Side-chain replacements in a nanobody against a Lysobacter zinc finger protein

Our target is a CHC2 zinc finger domain-containing protein from Lysobacter, possibly just one domain of it.

Target sequence: MLPEPQSYFGQRVIGLRKPNAAGWAQGQCPFHRDLGAAFRVNLKWERPWWHCHGSPSCGSGGMVDFHSRLYGLTFEEAVAELLQGAA

Starting nanobody, numbered sequentially along the chain: QVQLVESGGRLVQTGGSLRLSCAASGDLRRVALLGWFRQAPGKEREFVAAIIRNFGNTYYADSVAGRFTISRDNAKNTVALQMNSLKPEDTAIYYCAANREVRYGDEYDYWGQGTQVTVSS

Modelled complex:
Amino acid sequence: MLPEPQSYFGQRVIGLRKPNAAGWAQGQCPFHRDLGAAFRVNLKWERPWWHCHGSPSCGSGGMVDFHSRLYGLTFEEAVAELLQGAA
Amino acid sequence: QVQLVESGGRLVQTGGSLRLSCAASGDLRRVALLGWFRQAPGKEREFVAAIIRNFGNTYYADSVAGRFTISRDNAKNTVALQMNSLKPEDTAIYYCAANREVRYGDEYDYWGQGTQVTVSS
């Protein structure tokens, strides 16, 4: 079972705000020097989805993709850590 | 199981420069943020600078911005603090720290034992 999304992203995205009614929360992207709140993640969906609105964009993905990118892990390593680290 | 070892602390004159280094070892897979803190005698430990390990975003306390530069080297397991235009107020024990999260600027998961920096007038 993957970690609870609001807690997971709140601990890794500086200034992550509460999600709006549609489930979108925004904060400071950790993947580039972000002086605005370019990072967006949907926390309402069963599978959270994030997107960087930076110029240029840092991309998008799910929690596994975020974890893989932030820590420099392969997809399989990120899955293993998220499933173990959820505890 | 992350170990942090600081080096480079010494006595320097006001206006001088000093470079601190921190070697990180152990299981770094979950380390997102590396940083420096300092503690002067009789004061609380305070944040100095931090860098996101894999992306290089940097953060600085207002008191050191423009004078100090945090950087990482090629191995990404070593972080440095270049300190320029040093003042007596910079005198402190400087600690390297590592955190698994990016969110918390003053409570990190792992700490070094510190290196003394003394700035004389």

Every structure and binding effect we discuss is a computational prediction, not a measurement.

We begin with F55→T in the binder's CDR2, where the phenylalanine rests against F31, R69 and L70 of the target. This replacement is predicted to improve binding. Threonine keeps the F31 contact and adds a hydrogen bond to the backbone of target P30, while the binder's N54 shifts its backbone hydrogen bonding from target L70 and Y71 to R69. A small hydroxyl side chain may suit this exposed backbone better than a ring. This mutant becomes the reference, the best design so far, on which we build.

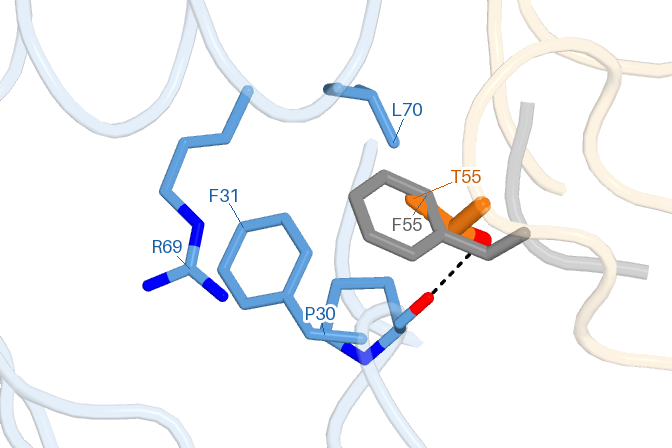
F55→T near target P30, F31, R69 and L70, with the old side chain gray, the new one orange and target residues blue. Dashes in these pictures mark polar contacts in a single prediction; a bond that most other predictions lack is treated as absent in the text.

Next is I52→L, also in CDR2, where isoleucine lies against target P30 and L70. Adding it should make binding much weaker, and no reliable complex emerges. Since the two side chains are isomers, the likely issue is shape: leucine branches one carbon farther out. We keep isoleucine.

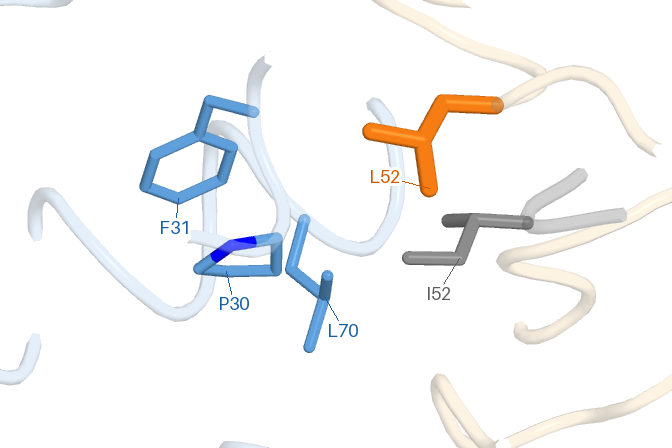
I52→L with target P30, F31 and L70.

Its neighbor, binder R53, hydrogen bonds to the backbone of target Y71. In the R53→I mutant, the predicted interaction is greatly weakened, and the binder cannot be placed with confidence. Isoleucine has no side-chain donor for that bond, which may be part of the cost.

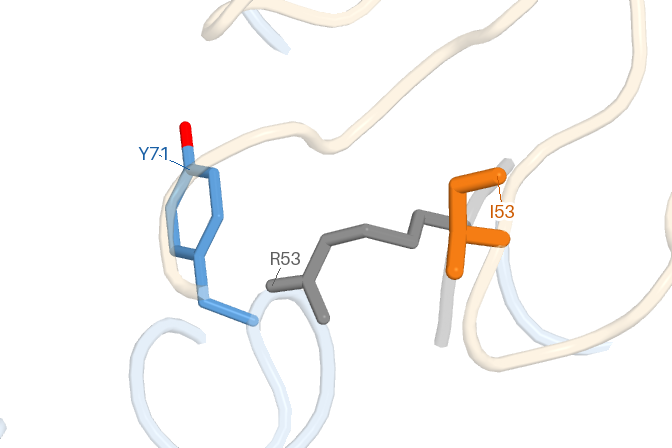
R53→I beside target Y71.

Y59→G removes a CDR2 ring that leans on target I14. This is predicted to impair binding severely, and the binding mode becomes uncertain. Glycine presumably leaves the hydrophobic I14 less covered, and it may also loosen the binder's backbone.

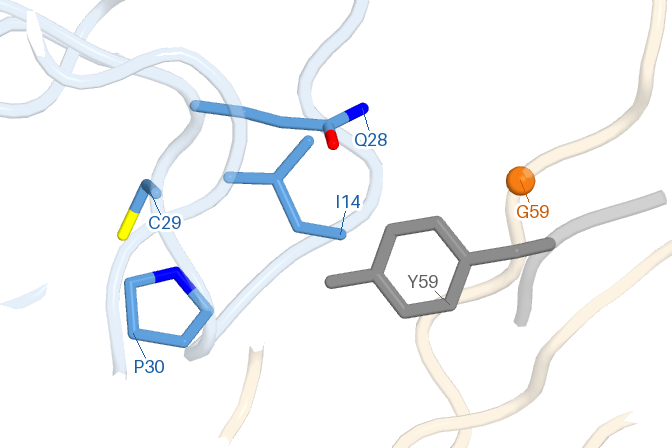
Y59→G with target I14, Q28, C29 and P30.

Now we move to CDR3 for E101→Y, replacing a glutamate that lies against target Q11. Binding should become much tighter. Tyrosine contacts both Q11 and R12 of the target, and a plausible explanation is that its broad ring gives these long polar side chains a surface to lie along. The reference now carries T55 and Y101.

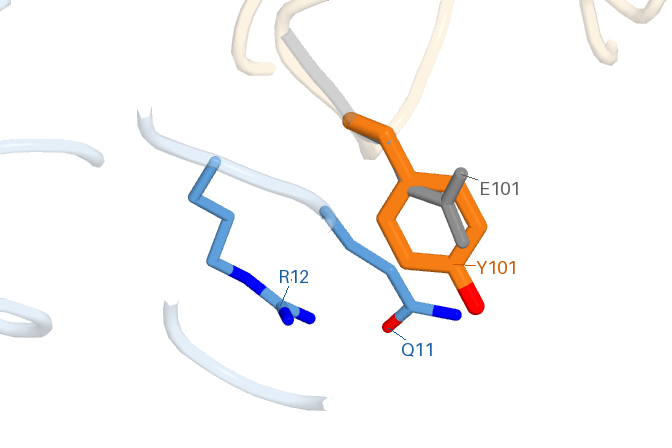
E101→Y beside target Q11 and R12.

One position along, binder V102 makes a backbone-to-backbone hydrogen bond with target Q11 and nestles among R12, I14 and L70. With V102→S, the modelled interaction is far weaker and has no dependable geometry. A small polar side chain is probably a poor filler for this largely hydrophobic spot.

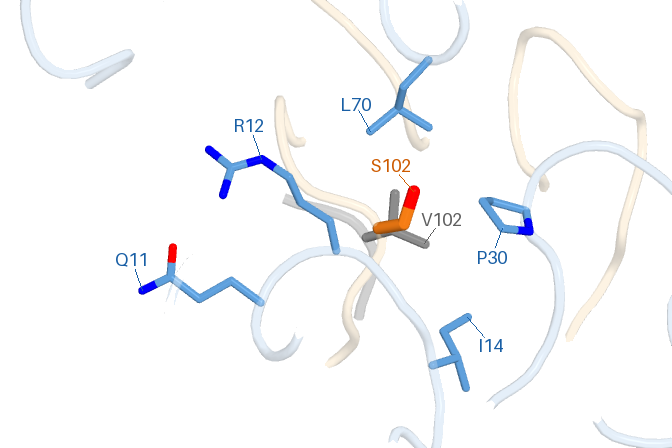
V102→S among target Q11, R12, I14, P30 and L70.

Y101→S takes away the ring that spans target Q11 and R12. The replacement is predicted to impair binding sharply. Serine reaches only Q11, and the binder's A32 and I52 both lose touch with target L70. Gains elsewhere, including a salt bridge from binder R29 to target E81, apparently cannot compensate for the lost packing.

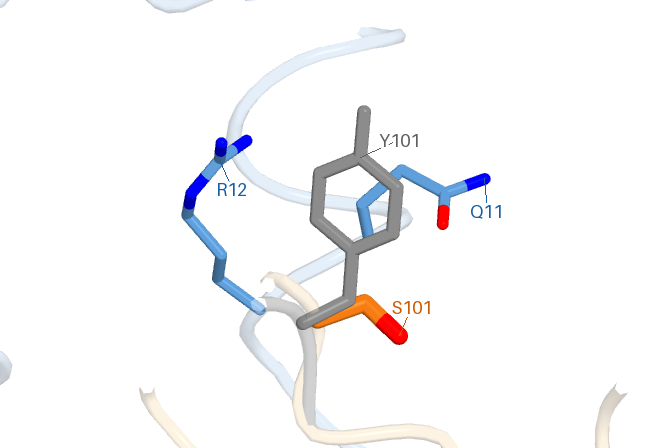
Y101→S beside target Q11 and R12.

With I52→T, we return to the isoleucine that meets target P30 and L70. This should make binding much weaker. Threonine finds no consistent partner, and binder T55 loses its hydrogen bond to the P30 backbone. Threonine branches where isoleucine does, so branching alone seems insufficient without the nonpolar bulk.

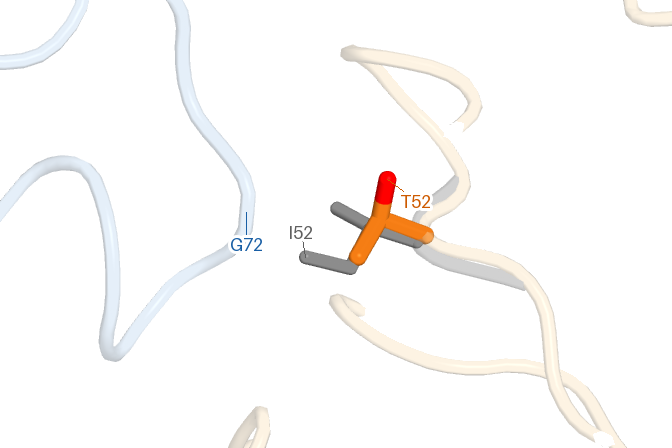
I52→T with target G72, the old binder overlaid on the new pose.

R53→L replaces the arginine that bonds to the backbone of target Y71. The predicted interaction is weakened, though less than with isoleucine. Leucine makes no lasting contact with the target. Both aliphatic replacements give up hydrogen bonding, which suggests that this position needs a polar group with reach.

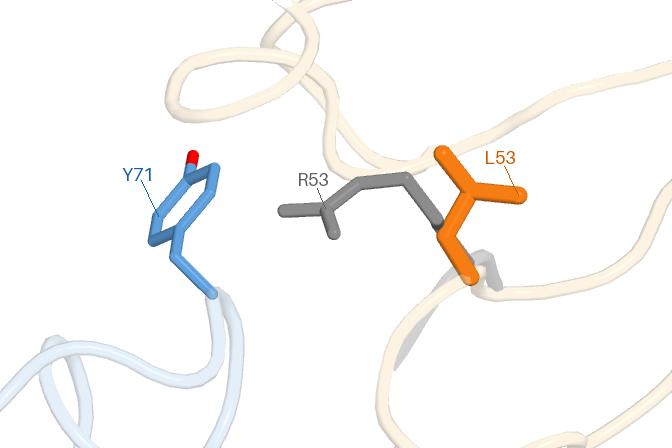
R53→L beside target Y71.

Y101→R puts a long, positive side chain in place of the ring on target Q11 and R12. This is predicted to impair binding. The arginine lies against Q11 and hydrogen bonds to it, but it also brings its charge close to target R12. Repulsion and the loss of aromatic packing may together outweigh the new bond.

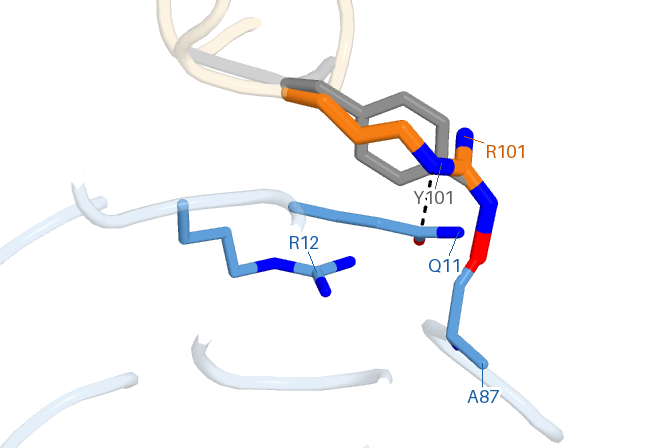
Y101→R with target Q11, R12 and A87.

In CDR1, A32→L enlarges an alanine that sits against target L70 and Y71. Binding should be weaker. Leucine keeps both contacts and reaches target R12 as well, but binder V102 loses L70 and binder N57 trades one backbone hydrogen bond for another. The added bulk seems to disturb a fit that was already close.

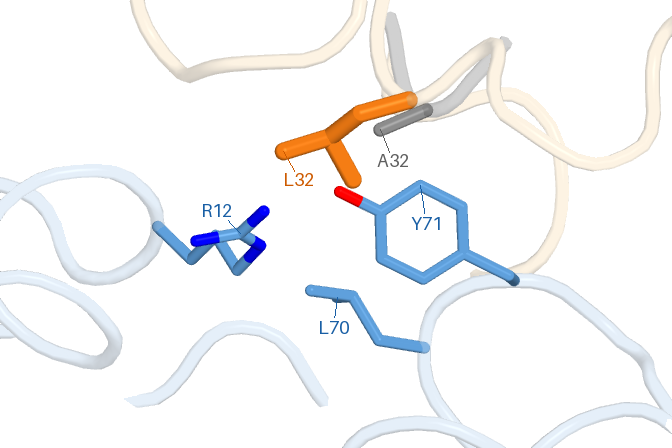
A32→L with target R12, L70 and Y71.

V102→A trims the valine that touches target R12, I14 and L70 and bonds through its backbone to Q11. In this mutant, the predicted interaction is greatly weakened. The backbone bond and the R12 contact survive, but I14 and L70 are out of reach. Taken with serine, this suggests that valine's two methyl groups do essential packing.

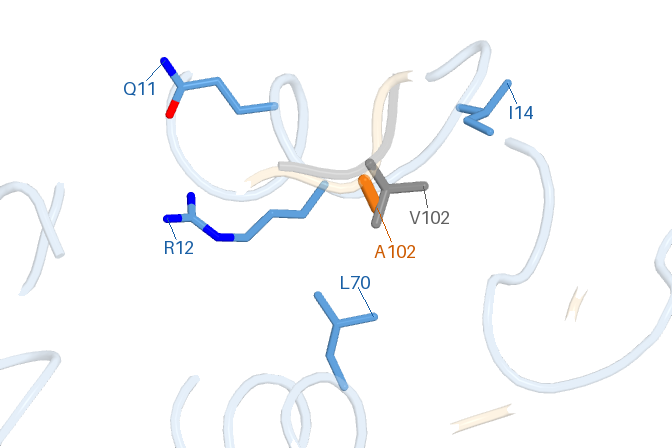
V102→A among target Q11, R12, I14 and L70.

R29→G removes a CDR1 arginine that only grazes target Y71 and L73. It is predicted to impair binding severely. Glycine brushes the same two residues, so the contacts do not explain the loss. A change in the loop's shape or charge is one possibility.

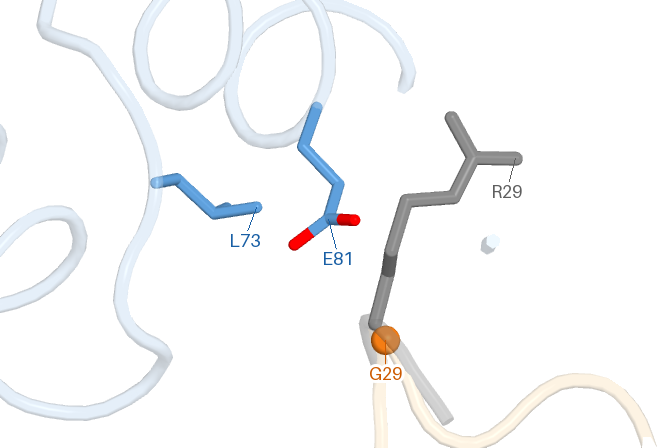
R29→G near target L73 and E81.

T55→N/R103→E changes two loops at once. In the reference, T55 bonds to the backbone of target P30 and touches F31, while R103 just skims target I14. The pair should make binding much weaker, and no convincing complex is found. A poorer fit at 55 or the charge reversal at 103 could be responsible, and we cannot separate them.

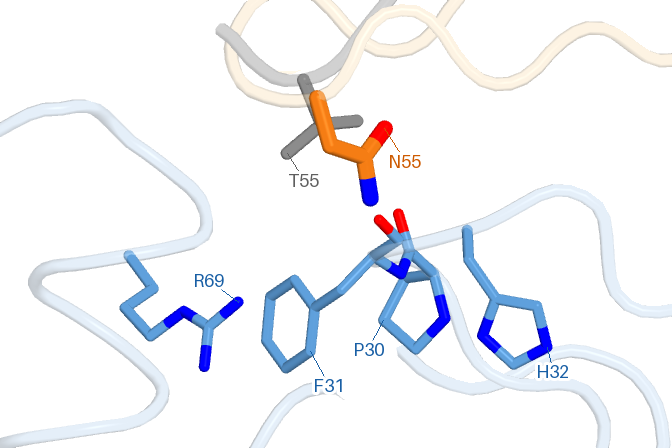
T55→N with target P30, F31, H32 and R69, the mutant overlaid on the earlier design's pose.

R29→N revisits the arginine at the fringe of target Y71 and L73. The modelled interaction is weakened, though less than with glycine. Asparagine does settle against L73, so again the contacts offer no explanation. Both replacements remove a positive charge, and attraction to the nearby target E81 might matter.

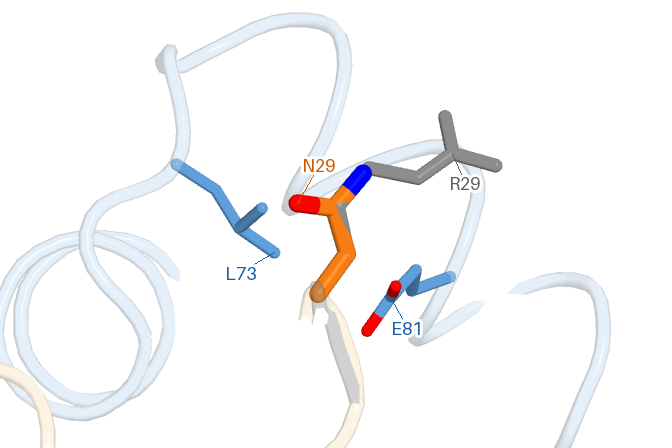
R29→N near target L73 and E81.

R29→P/Y101→L alters that same lightly touching arginine together with the ring on target Q11 and R12. The combination is predicted to impair binding greatly, leaving the binder's placement unresolved. Proline could distort CDR1, and leucine lacks a flat aromatic face, but neither can be singled out.

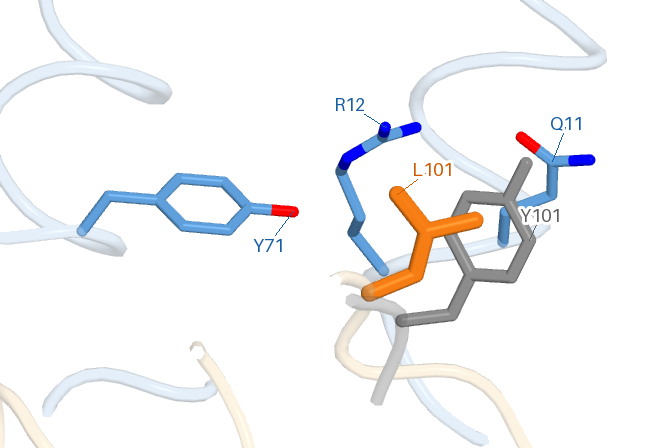
Y101→L with target Q11, R12 and Y71, the mutant overlaid on the earlier design's pose.

I52→N/Y101→V replaces the binder residues that cover target P30 and L70 on one side and Q11 and R12 on the other. Binding should be much weaker, and there is no trustworthy structure to inspect. Reduced packing at both sites would fit the single mutants, although each replacement's share is unknown.

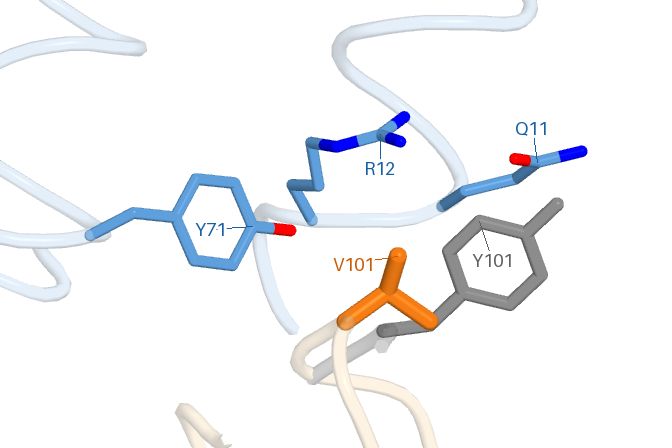
Y101→V with target Q11, R12 and Y71.

N54→S shortens a CDR2 residue that hydrogen bonds to the backbone of target R69 and lies against Y71 and G72. Here the predicted interaction is weakened. Serine bonds to the backbones of both R69 and L70 and still touches Y71, but it loses G72. The larger amide may fit this end of the target helix better, despite serine's extra bond.

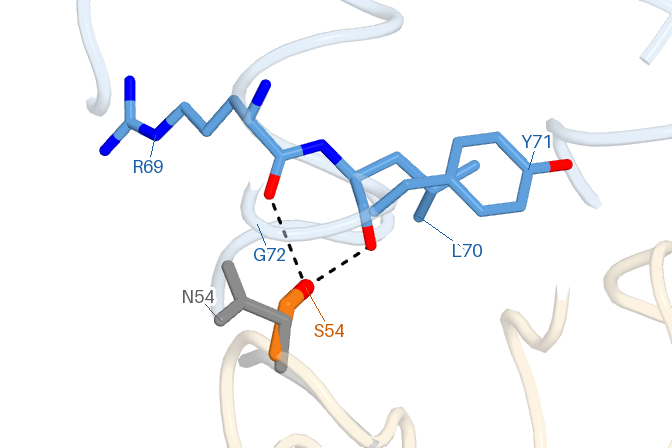
N54→S with target R69, L70, Y71 and G72.

N57→A/Y104→L pairs a CDR2 replacement with one in CDR3. N57 touches target P30 and bonds to the backbones of H32 and R33, while Y104 rests on target I14. Together they are predicted to improve binding. Alanine gives up the hydrogen bonds but tucks against target P30, F31 and H32, leucine keeps the I14 contact, and the binder's framework residue Y60 now meets target R33. A closer fit may be the reason, though neither replacement can take the credit alone. Both enter the reference.

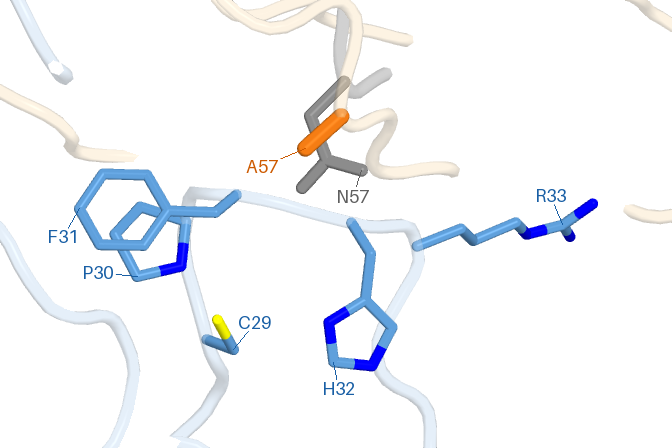
N57→A with target C29, P30, F31, H32 and R33.

That makes F55→T/N57→A/E101→Y/Y104→L the best design overall. Its interface is modelled with confidence, and its predicted binding is far better than that of the starting nanobody.

Final sequence: QVQLVESGGRLVQTGGSLRLSCAASGDLRRVALLGWFRQAPGKEREFVAAIIRNTGATYYADSVAGRFTISRDNAKNTVALQMNSLKPEDTAIYYCAANRYVRLGDEYDYWGQGTQVTVSS

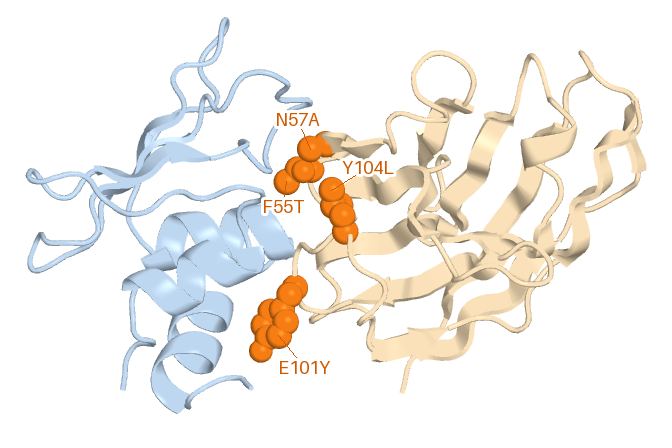
The final complex, with the target pale blue, the binder pale orange and side chains that differ from the start as orange spheres.

So what does this target want from a binder? The predictions favor closely fitted hydrophobic side chains around its I14, P30 and L70. On the binder, that means isoleucine at 52, valine at 102, tyrosine at 59 and a small alanine at 32. They also favor tyrosine at 101, across target Q11 and R12, which brings the largest predicted gain.

Around that packing, the favored design hydrogen bonds to the target's backbone. Its side chains R53, N54 and T55 reach target Y71, R69 and P30, respectively, and its own backbone at R100 and V102 meets target Y71 and Q11. Binder R30 adds a salt bridge to target E81, although that position is never varied. Alanine at 57 and leucine at 104 are supported only as a pair, and arginine is preferred at 29 for reasons that remain unclear.

The predictions argue against shrinking binder positions 54, 59, 101 or 102, enlarging 32, making 53 aliphatic, or placing a positive charge at 101 beside target R12. At 52, even an isomer is disfavored. Throughout, they appear to reward a side chain's fit with its surroundings more than any single added bond.